Interviewer: What is the target?

Designer: It is a Porphyromonas protein, possibly a single domain, annotated as polyketide cyclase / dehydrase and lipid transport. The binder is an antibody Fv, with a heavy chain (HC) and a light chain (LC), each numbered sequentially. All structures and binding changes here are computed predictions, not measurements.

Interviewer: The target sequence is: MKVSSTPREIKAPIALVFAKVSNFENLRPLAEKGAVGGVSIVVQNRDTCFLETSIVGNIELTIVQREEPTLVSVSPKGAPVNGSLSLILTPLSEETTSLTLTLEADVPIFAKAMVAKPMSEGVEKVAELLSSISFN

The starting binder is: VH: EVQLVESGGGLVQPGGSLRLSCAASGFTLSDHSISWVRQAPGKGPEWVANISNDDDEIHYVDSVKGRFTISRDNAKNSLYLQMNSLRAEDTAVYYCARFEEKNGAFKYWGQGTLVTVSS VL: DIQMTQSPSSLSASVGDRVTVTCRASEFVYIFLNWYQQKPGKAPKVLIYAADNLESGVPSRFSGSGSGTDFTLTISSLQPEDFATYYCQQLFSETLTFGQGTKLEIK

Co-folded model of the target and the binder:
Amino acid sequence: MKVSSTPREIKAPIALVFAKVSNFENLRPLAEKGAVGGVSIVVQNRDTCFLETSIVGNIELTIVQREEPTLVSVSPKGAPVNGSLSLILTPLSEETTSLTLTLEADVPIFAKAMVAKPMSEGVEKVAELLSSISFN
Amino acid sequence: EVQLVESGGGLVQPGGSLRLSCAASGFTLSDHSISWVRQAPGKGPEWVANISNDDDEIHYVDSVKGRFTISRDNAKNSLYLQMNSLRAEDTAVYYCARFEEKNGAFKYWGQGTLVTVSS
Amino acid sequence: DIQMTQSPSSLSASVGDRVTVTCRASEFVYIFLNWYQQKPGKAPKVLIYAADNLESGVPSRFSGSGSGTDFTLTISSLQPEDFATYYCQQLFSETLTFGQGTKLEIK
């Protein structure tokens, strides 16, 4: 099962966007805001953060691949199913970048219908939050 | 009106074969996940097989793998269960049931067709 | 396969009683649990989906609770039409399983 956010336009060069979103330390301002939409973030280091969710509990996210400047691959641990999270960057111009977040998960056949909408909404919200950080 | 009507049940000897049909009306069968669920006399329901609305993904309970085949015919808006190498423990009322993705439950069921496997 | 164990296997109750039926899964199924009612000679009828959501057209005296492995169906004030067998069903795994049932009889 695969869900993607809508593409988000960021007014910054792709190299700068990649540098920011490929380092979880840059998410600390979001972590300080507390829970947003039932999800809170705890940053451990540049490679690892934790999501605390009301539904599935604590999920460890680890950056497992950085393909500069277009792809950050993230592996979740502690989720009920195996999955992968991909942060995809596309240059729209020299000063503008498109950000898309894609979640792929091995959801059981009869659970797909019940989780499709929450998964899609969650992916959209995370993409929104990532695009809201400072790209100076 | 959503309706499911099973047919093709009957008395069959062990090792025999039988083909069940489920005629759907009031909806397009290929738009939904549809299961066969059986219930032996005096027992709870047992899920047997499902064909999904996506990519026609098919799943079976282990006890029927290799013996039963679920299929559908979109032109006839019908679901089938081909049952081969039948055993006494396959004796049950067989229902077809439509999975409701909105709710994650089997809301629409037929009235069932009885399969008896006996010497 | 995830085994679903219901308790009690049967019970007798009177109209107006509060009735509770429990269901335990052998593995964690989160909220992926449904409750069905079945009367003799009829197919099961869904009452509760996703542990605690009431199906459309089902009376509000029915409620569900629980998550993970332990689940409860409650009938707050038993009516004559509620005498039936009740089944829980998990749908977290690729192979669905039902409980063995709880038969609710008139006292």

Where do they meet?

Designer: At a largely hydrophobic patch comprising the target's Pro108–Ala111 loop, the helical stretch Ala113–Val115, and the loop around Pro80. Both antibody chains surround target Phe110, while HC Glu57 forms a salt bridge with target Lys112.

Interviewer: Would you expect HC Ser35Ile, in CDR-H1, to destabilise the complex?

Designer: No, predicted stability stays about the same. Serine and isoleucine both only graze target Phe110. HC Ser33 gains contact with Phe110 and LC Phe92 with target Val81, while HC Trp47 loses Phe110 and HC His59 loses target Ile109. These shifts may cancel out. The parent sequence, meaning the best design so far, keeps serine.

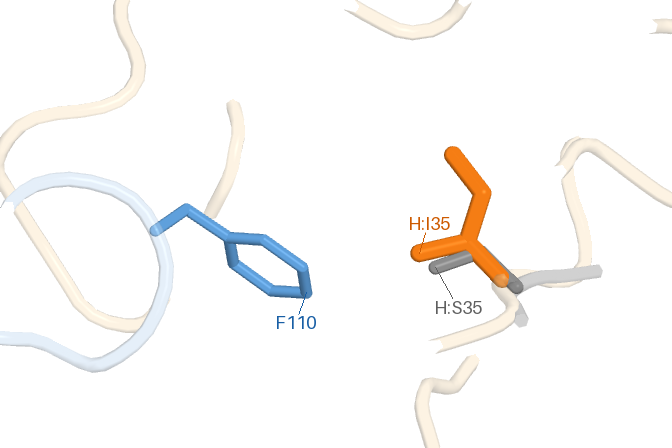
HC Ser35Ile near target Phe110, with the old binder overlaid on the new pose, the old side chain gray, the new one orange and target residues blue. Throughout, dashed lines are the polar contacts of just the one model drawn; the discussion ignores those that don't recur across predictions.

Interviewer: Is the binder worse after HC Phe106Lys, in CDR-H3?

Designer: No, it is predicted to bind about the same. The phenylalanine rests against target Phe110, whereas lysine finds no lasting contact, and HC Glu101 loses target Ala113. The light chain may compensate: LC Ala50 and Leu91 reach target Met114, and Leu91 makes a backbone-to-backbone hydrogen bond with target Ala111. The mutation is not kept.

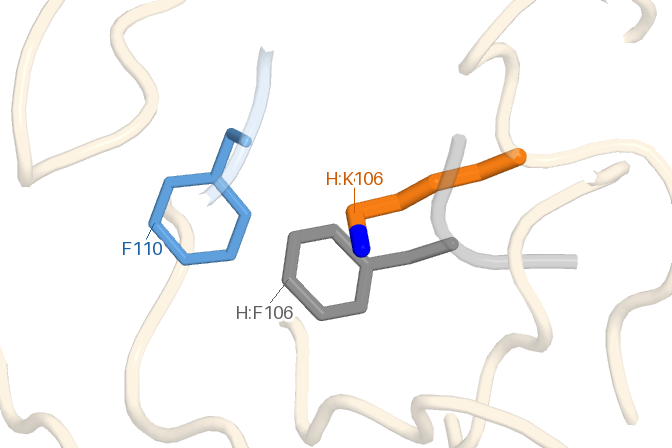
HC Phe106Lys beside target Phe110.

Interviewer: Which binds more tightly, the HC Phe99Lys variant or the parent sequence?

Designer: The parent sequence, by prediction, so it stays. This CDR-H3 phenylalanine also lies against target Phe110. The lysine variant has no reliable pose to interpret, but a flexible, charged side chain is plausibly a poor substitute for ring-against-ring packing.

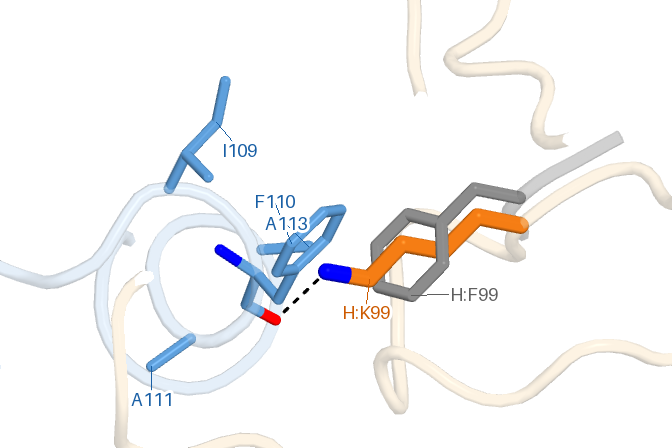
HC Phe99Lys with target Ile109, Phe110, Ala111 and Ala113.

Interviewer: Is the LC Leu91Asn variant, in CDR-L3, worth pursuing?

Designer: Yes, it is predicted to bind better and becomes the parent sequence. Leucine packs against target Phe110, whereas asparagine hydrogen-bonds to that residue's backbone. LC Phe92 also gains target Pro108, although HC Glu57 loses its salt bridge and HC Phe106 leaves Phe110. Even a hydrophobic loop has polar backbone groups, and satisfying one may outweigh those losses.

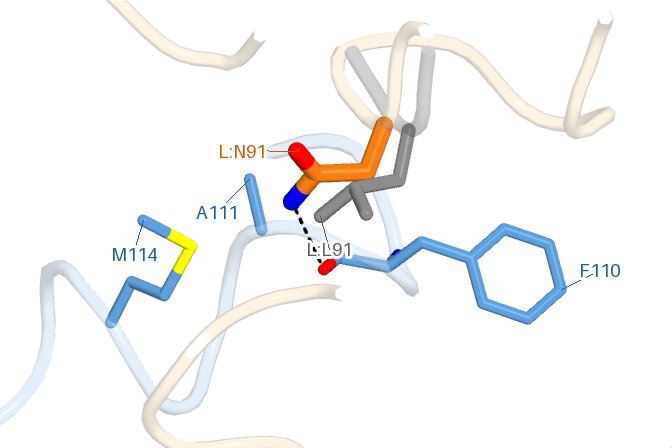
LC Leu91Asn with target Phe110, Ala111 and Met114.

Interviewer: Can LC Leu96Pro, also in CDR-L3, be regarded as beneficial?

Designer: No, it is predicted to be detrimental and is dropped. Proline still touches target Phe110, as leucine does, and the HC Glu57 salt bridge and HC Phe106 contact return. But LC Asn91 trades its hydrogen bond for simple packing, and LC Phe92 loses target Pro108. Proline's constrained backbone may disturb how this CDR sits.

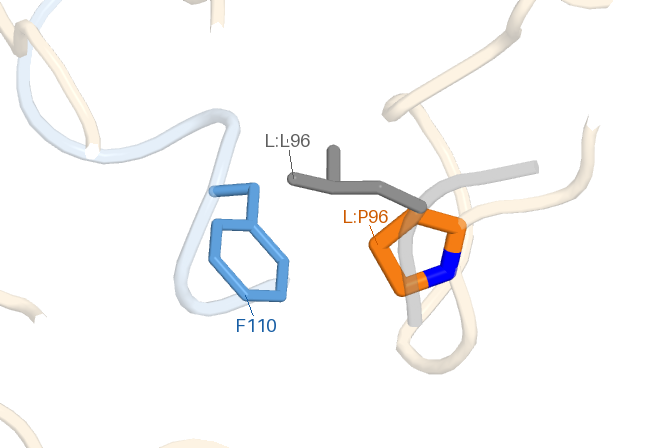
LC Leu96Pro beside target Phe110.

Interviewer: Would you expect HC Asn50Trp, in CDR-H2, to loosen the binder's hold?

Designer: Yes, the predicted hold is far looser, so asparagine stays. It sits against target Phe110, and with tryptophan no dependable pose emerges. My inference is that the bulky double ring takes up space that Phe110 needs.

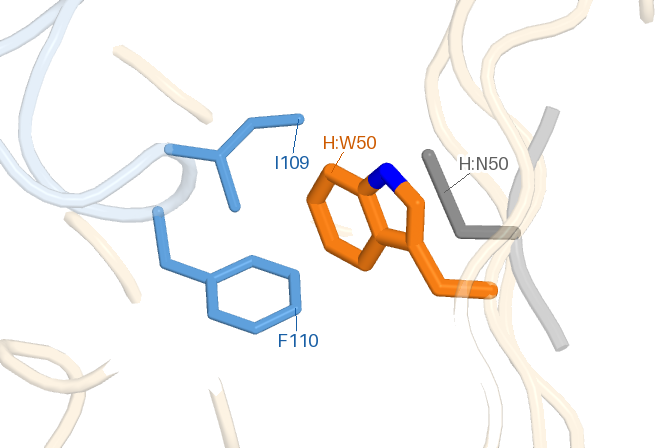
HC Asn50Trp with target Ile109 and Phe110.

Interviewer: Would HC Glu57Arg, in the same CDR, destabilise the complex?

Designer: Yes, the complex is likely destabilised, and the parent sequence stands. There, glutamate leans on target Ile109. Arginine instead puts a positive charge near target Lys112, and LC Phe92 loses target Pro108. Repulsion is a reasonable explanation, even though there is no longer a salt bridge to break.

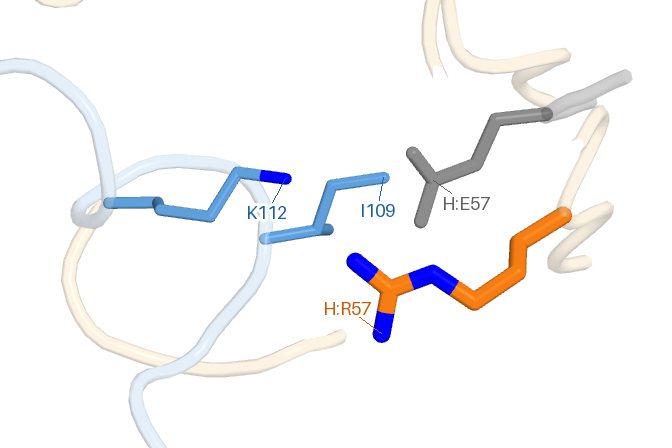
HC Glu57Arg with target Ile109 and Lys112.

Interviewer: Is the binder worse after HC Phe99Trp?

Designer: Yes, it is predicted to bind worse, so phenylalanine remains. Tryptophan preserves the packing against target Phe110, but LC Phe92 loses target Pro108. Being aromatic is apparently not enough, and the larger ring may nudge the target loop out of place.

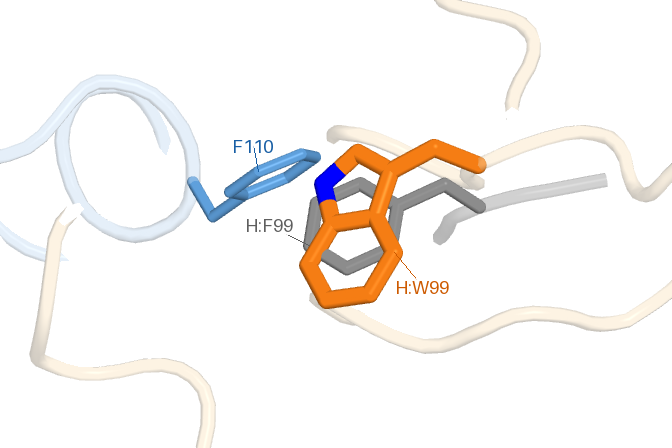
HC Phe99Trp beside target Phe110.

Interviewer: Compare LC Leu96Asp with the parent sequence. Which binds more tightly?

Designer: The parent sequence, by a wide predicted margin, and it is retained. Leucine offers target Phe110 a nonpolar surface, while the aspartate variant cannot be placed with confidence. Burying a charge against that ring would probably be costly. Taken with proline, this suggests that both hydrophobicity and shape matter here.

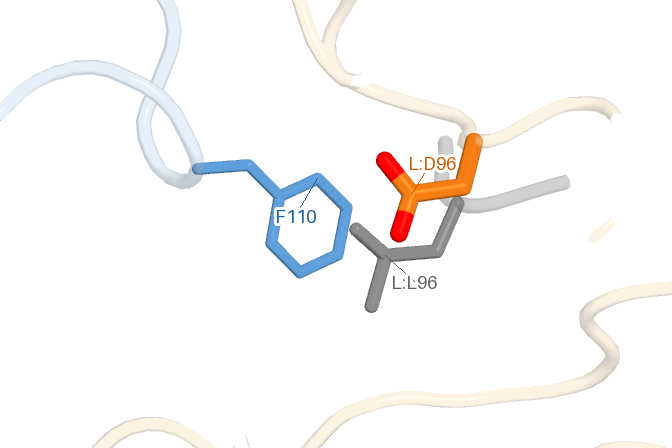
LC Leu96Asp beside target Phe110.

Interviewer: Is the HC Phe99Val variant worth pursuing?

Designer: No, it is predicted to bind far worse and is set aside. No trustworthy pose emerges, but valine may be too short to reach target Phe110 as phenylalanine does. With lysine and tryptophan also falling short, the position seems to need a nonpolar side chain of just the right size.

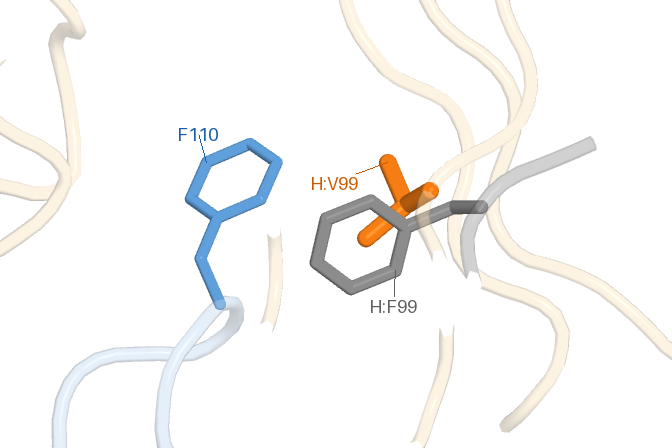
HC Phe99Val beside target Phe110.

Interviewer: Is LC Ser93Thr, in CDR-L3, beneficial for engaging the target?

Designer: No, it is predicted to be detrimental, so serine stays. Both side chains only skim target Pro108 and Phe110. Packing on Pro108 passes from LC Phe92 to LC Glu94. The extra methyl group may shift the CDR, though its own contacts do not explain the loss.

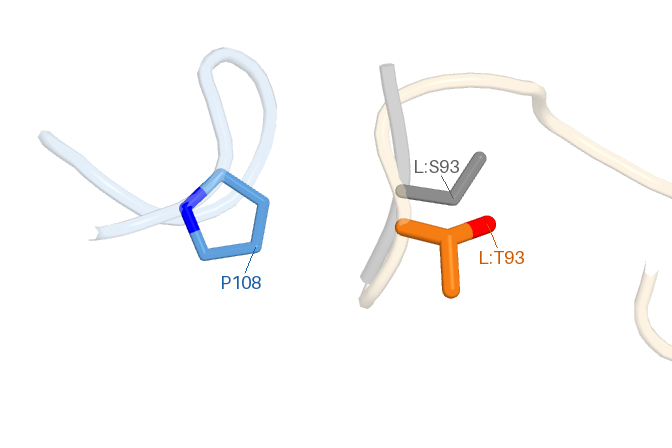
LC Ser93Thr near target Pro108.

Interviewer: Would LC Glu94Asp, next door, loosen the hold?

Designer: No, it is predicted to tighten it, and this variant becomes the parent sequence. Glutamate only brushes target Pro108, Ile109 and Phe110. Aspartate packs against Ile109 and hydrogen-bonds to its backbone. The charge is unchanged, so the shorter side chain probably positions its carboxylate better.

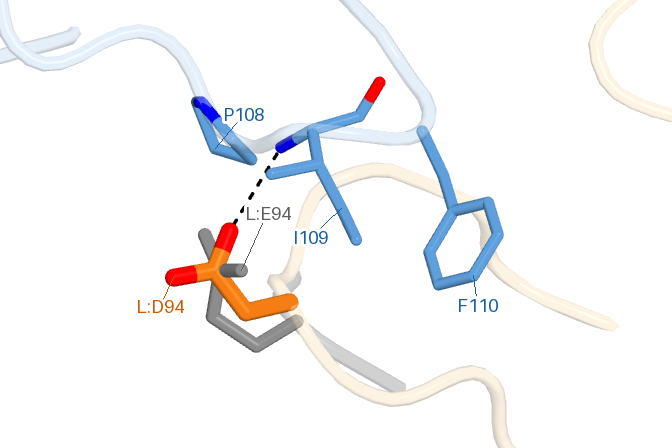
LC Glu94Asp with target Pro108, Ile109 and Phe110.

Interviewer: Would you expect LC Ser93Leu to destabilise the complex?

Designer: Yes, it is likely destabilised, and the mutation is dropped. Serine lightly touches target Pro108, Ile109 and Phe110, and leucine merely skims Pro108 and Phe110. Meanwhile LC Phe92 loses target Ala111, and LC Asp94 loses its packing on Ile109. As with threonine, added bulk seems to unsettle the neighbours.

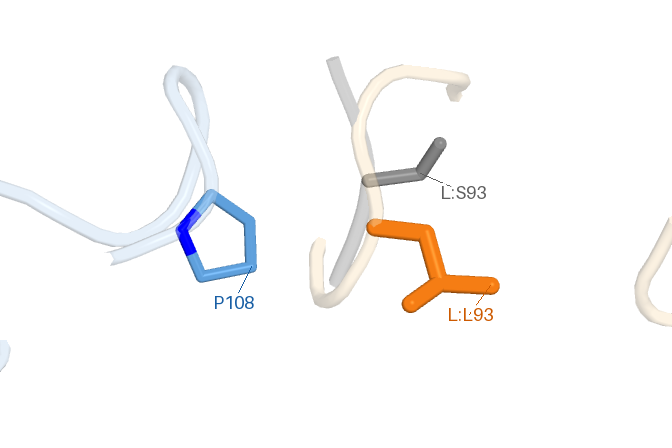
LC Ser93Leu near target Pro108.

Interviewer: Is the binder worse after LC Tyr30Ile, in CDR-L1?

Designer: No, it is predicted to bind better, and the mutation is kept. Tyrosine rests on target Pro80, while isoleucine reaches both Pro80 and target Val56. LC Phe28 also gains Pro80, although LC Phe32 loses target Ala111. A compact, branched side chain may nestle better between these nonpolar loop residues.

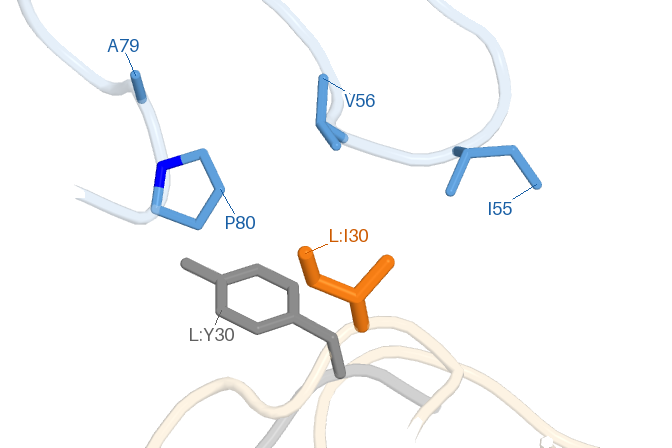
LC Tyr30Ile with target Ile55, Val56, Ala79 and Pro80.

Interviewer: Which design is best overall?

Designer: The one carrying LC Tyr30Ile/Leu91Asn/Glu94Asp, with the heavy chain unchanged. It is predicted to bind far better than the starting design, though confidence in its modelled interface is only moderate.

Its sequence is: VH: EVQLVESGGGLVQPGGSLRLSCAASGFTLSDHSISWVRQAPGKGPEWVANISNDDDEIHYVDSVKGRFTISRDNAKNSLYLQMNSLRAEDTAVYYCARFEEKNGAFKYWGQGTLVTVSS VL: DIQMTQSPSSLSASVGDRVTVTCRASEFVIIFLNWYQQKPGKAPKVLIYAADNLESGVPSRFSGSGSGTDFTLTISSLQPEDFATYYCQQNFSDTLTFGQGTKLEIK

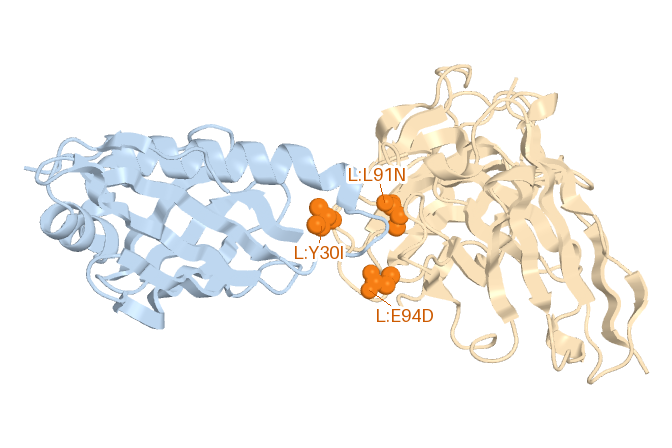
The whole final complex, with the target pale blue, the binder pale orange and the side chains that differ from the start shown as orange spheres.

Interviewer: So what does this target want from a binder?

Designer: The predictions favor a well-fitted pocket for target Phe110, lined by HC Phe99, HC Asn50, framework HC Trp47 and LC Leu96. They also favor short polar side chains, LC Asn91 and Asp94, that hydrogen-bond to the backbone of target Phe110 and Ile109, with a small serine at LC 93.

Around that core, they favor nonpolar coverage. LC Ile30 meets target Val56 and Pro80, LC Phe28 joins it on Pro80, and LC Phe32 covers target Met114 and Val115. LC Phe92 spans target Pro80, Val81, Pro108 and Ala111, while HC Glu57 and His59 flank target Ile109.

HC 35 and 106 appear more forgiving, at least in the starting design. The predictions argue against a charge or a change of size at HC 99, proline or aspartate at LC 96, extra bulk at HC 50 or LC 93, and a positive charge at HC 57, close to target Lys112.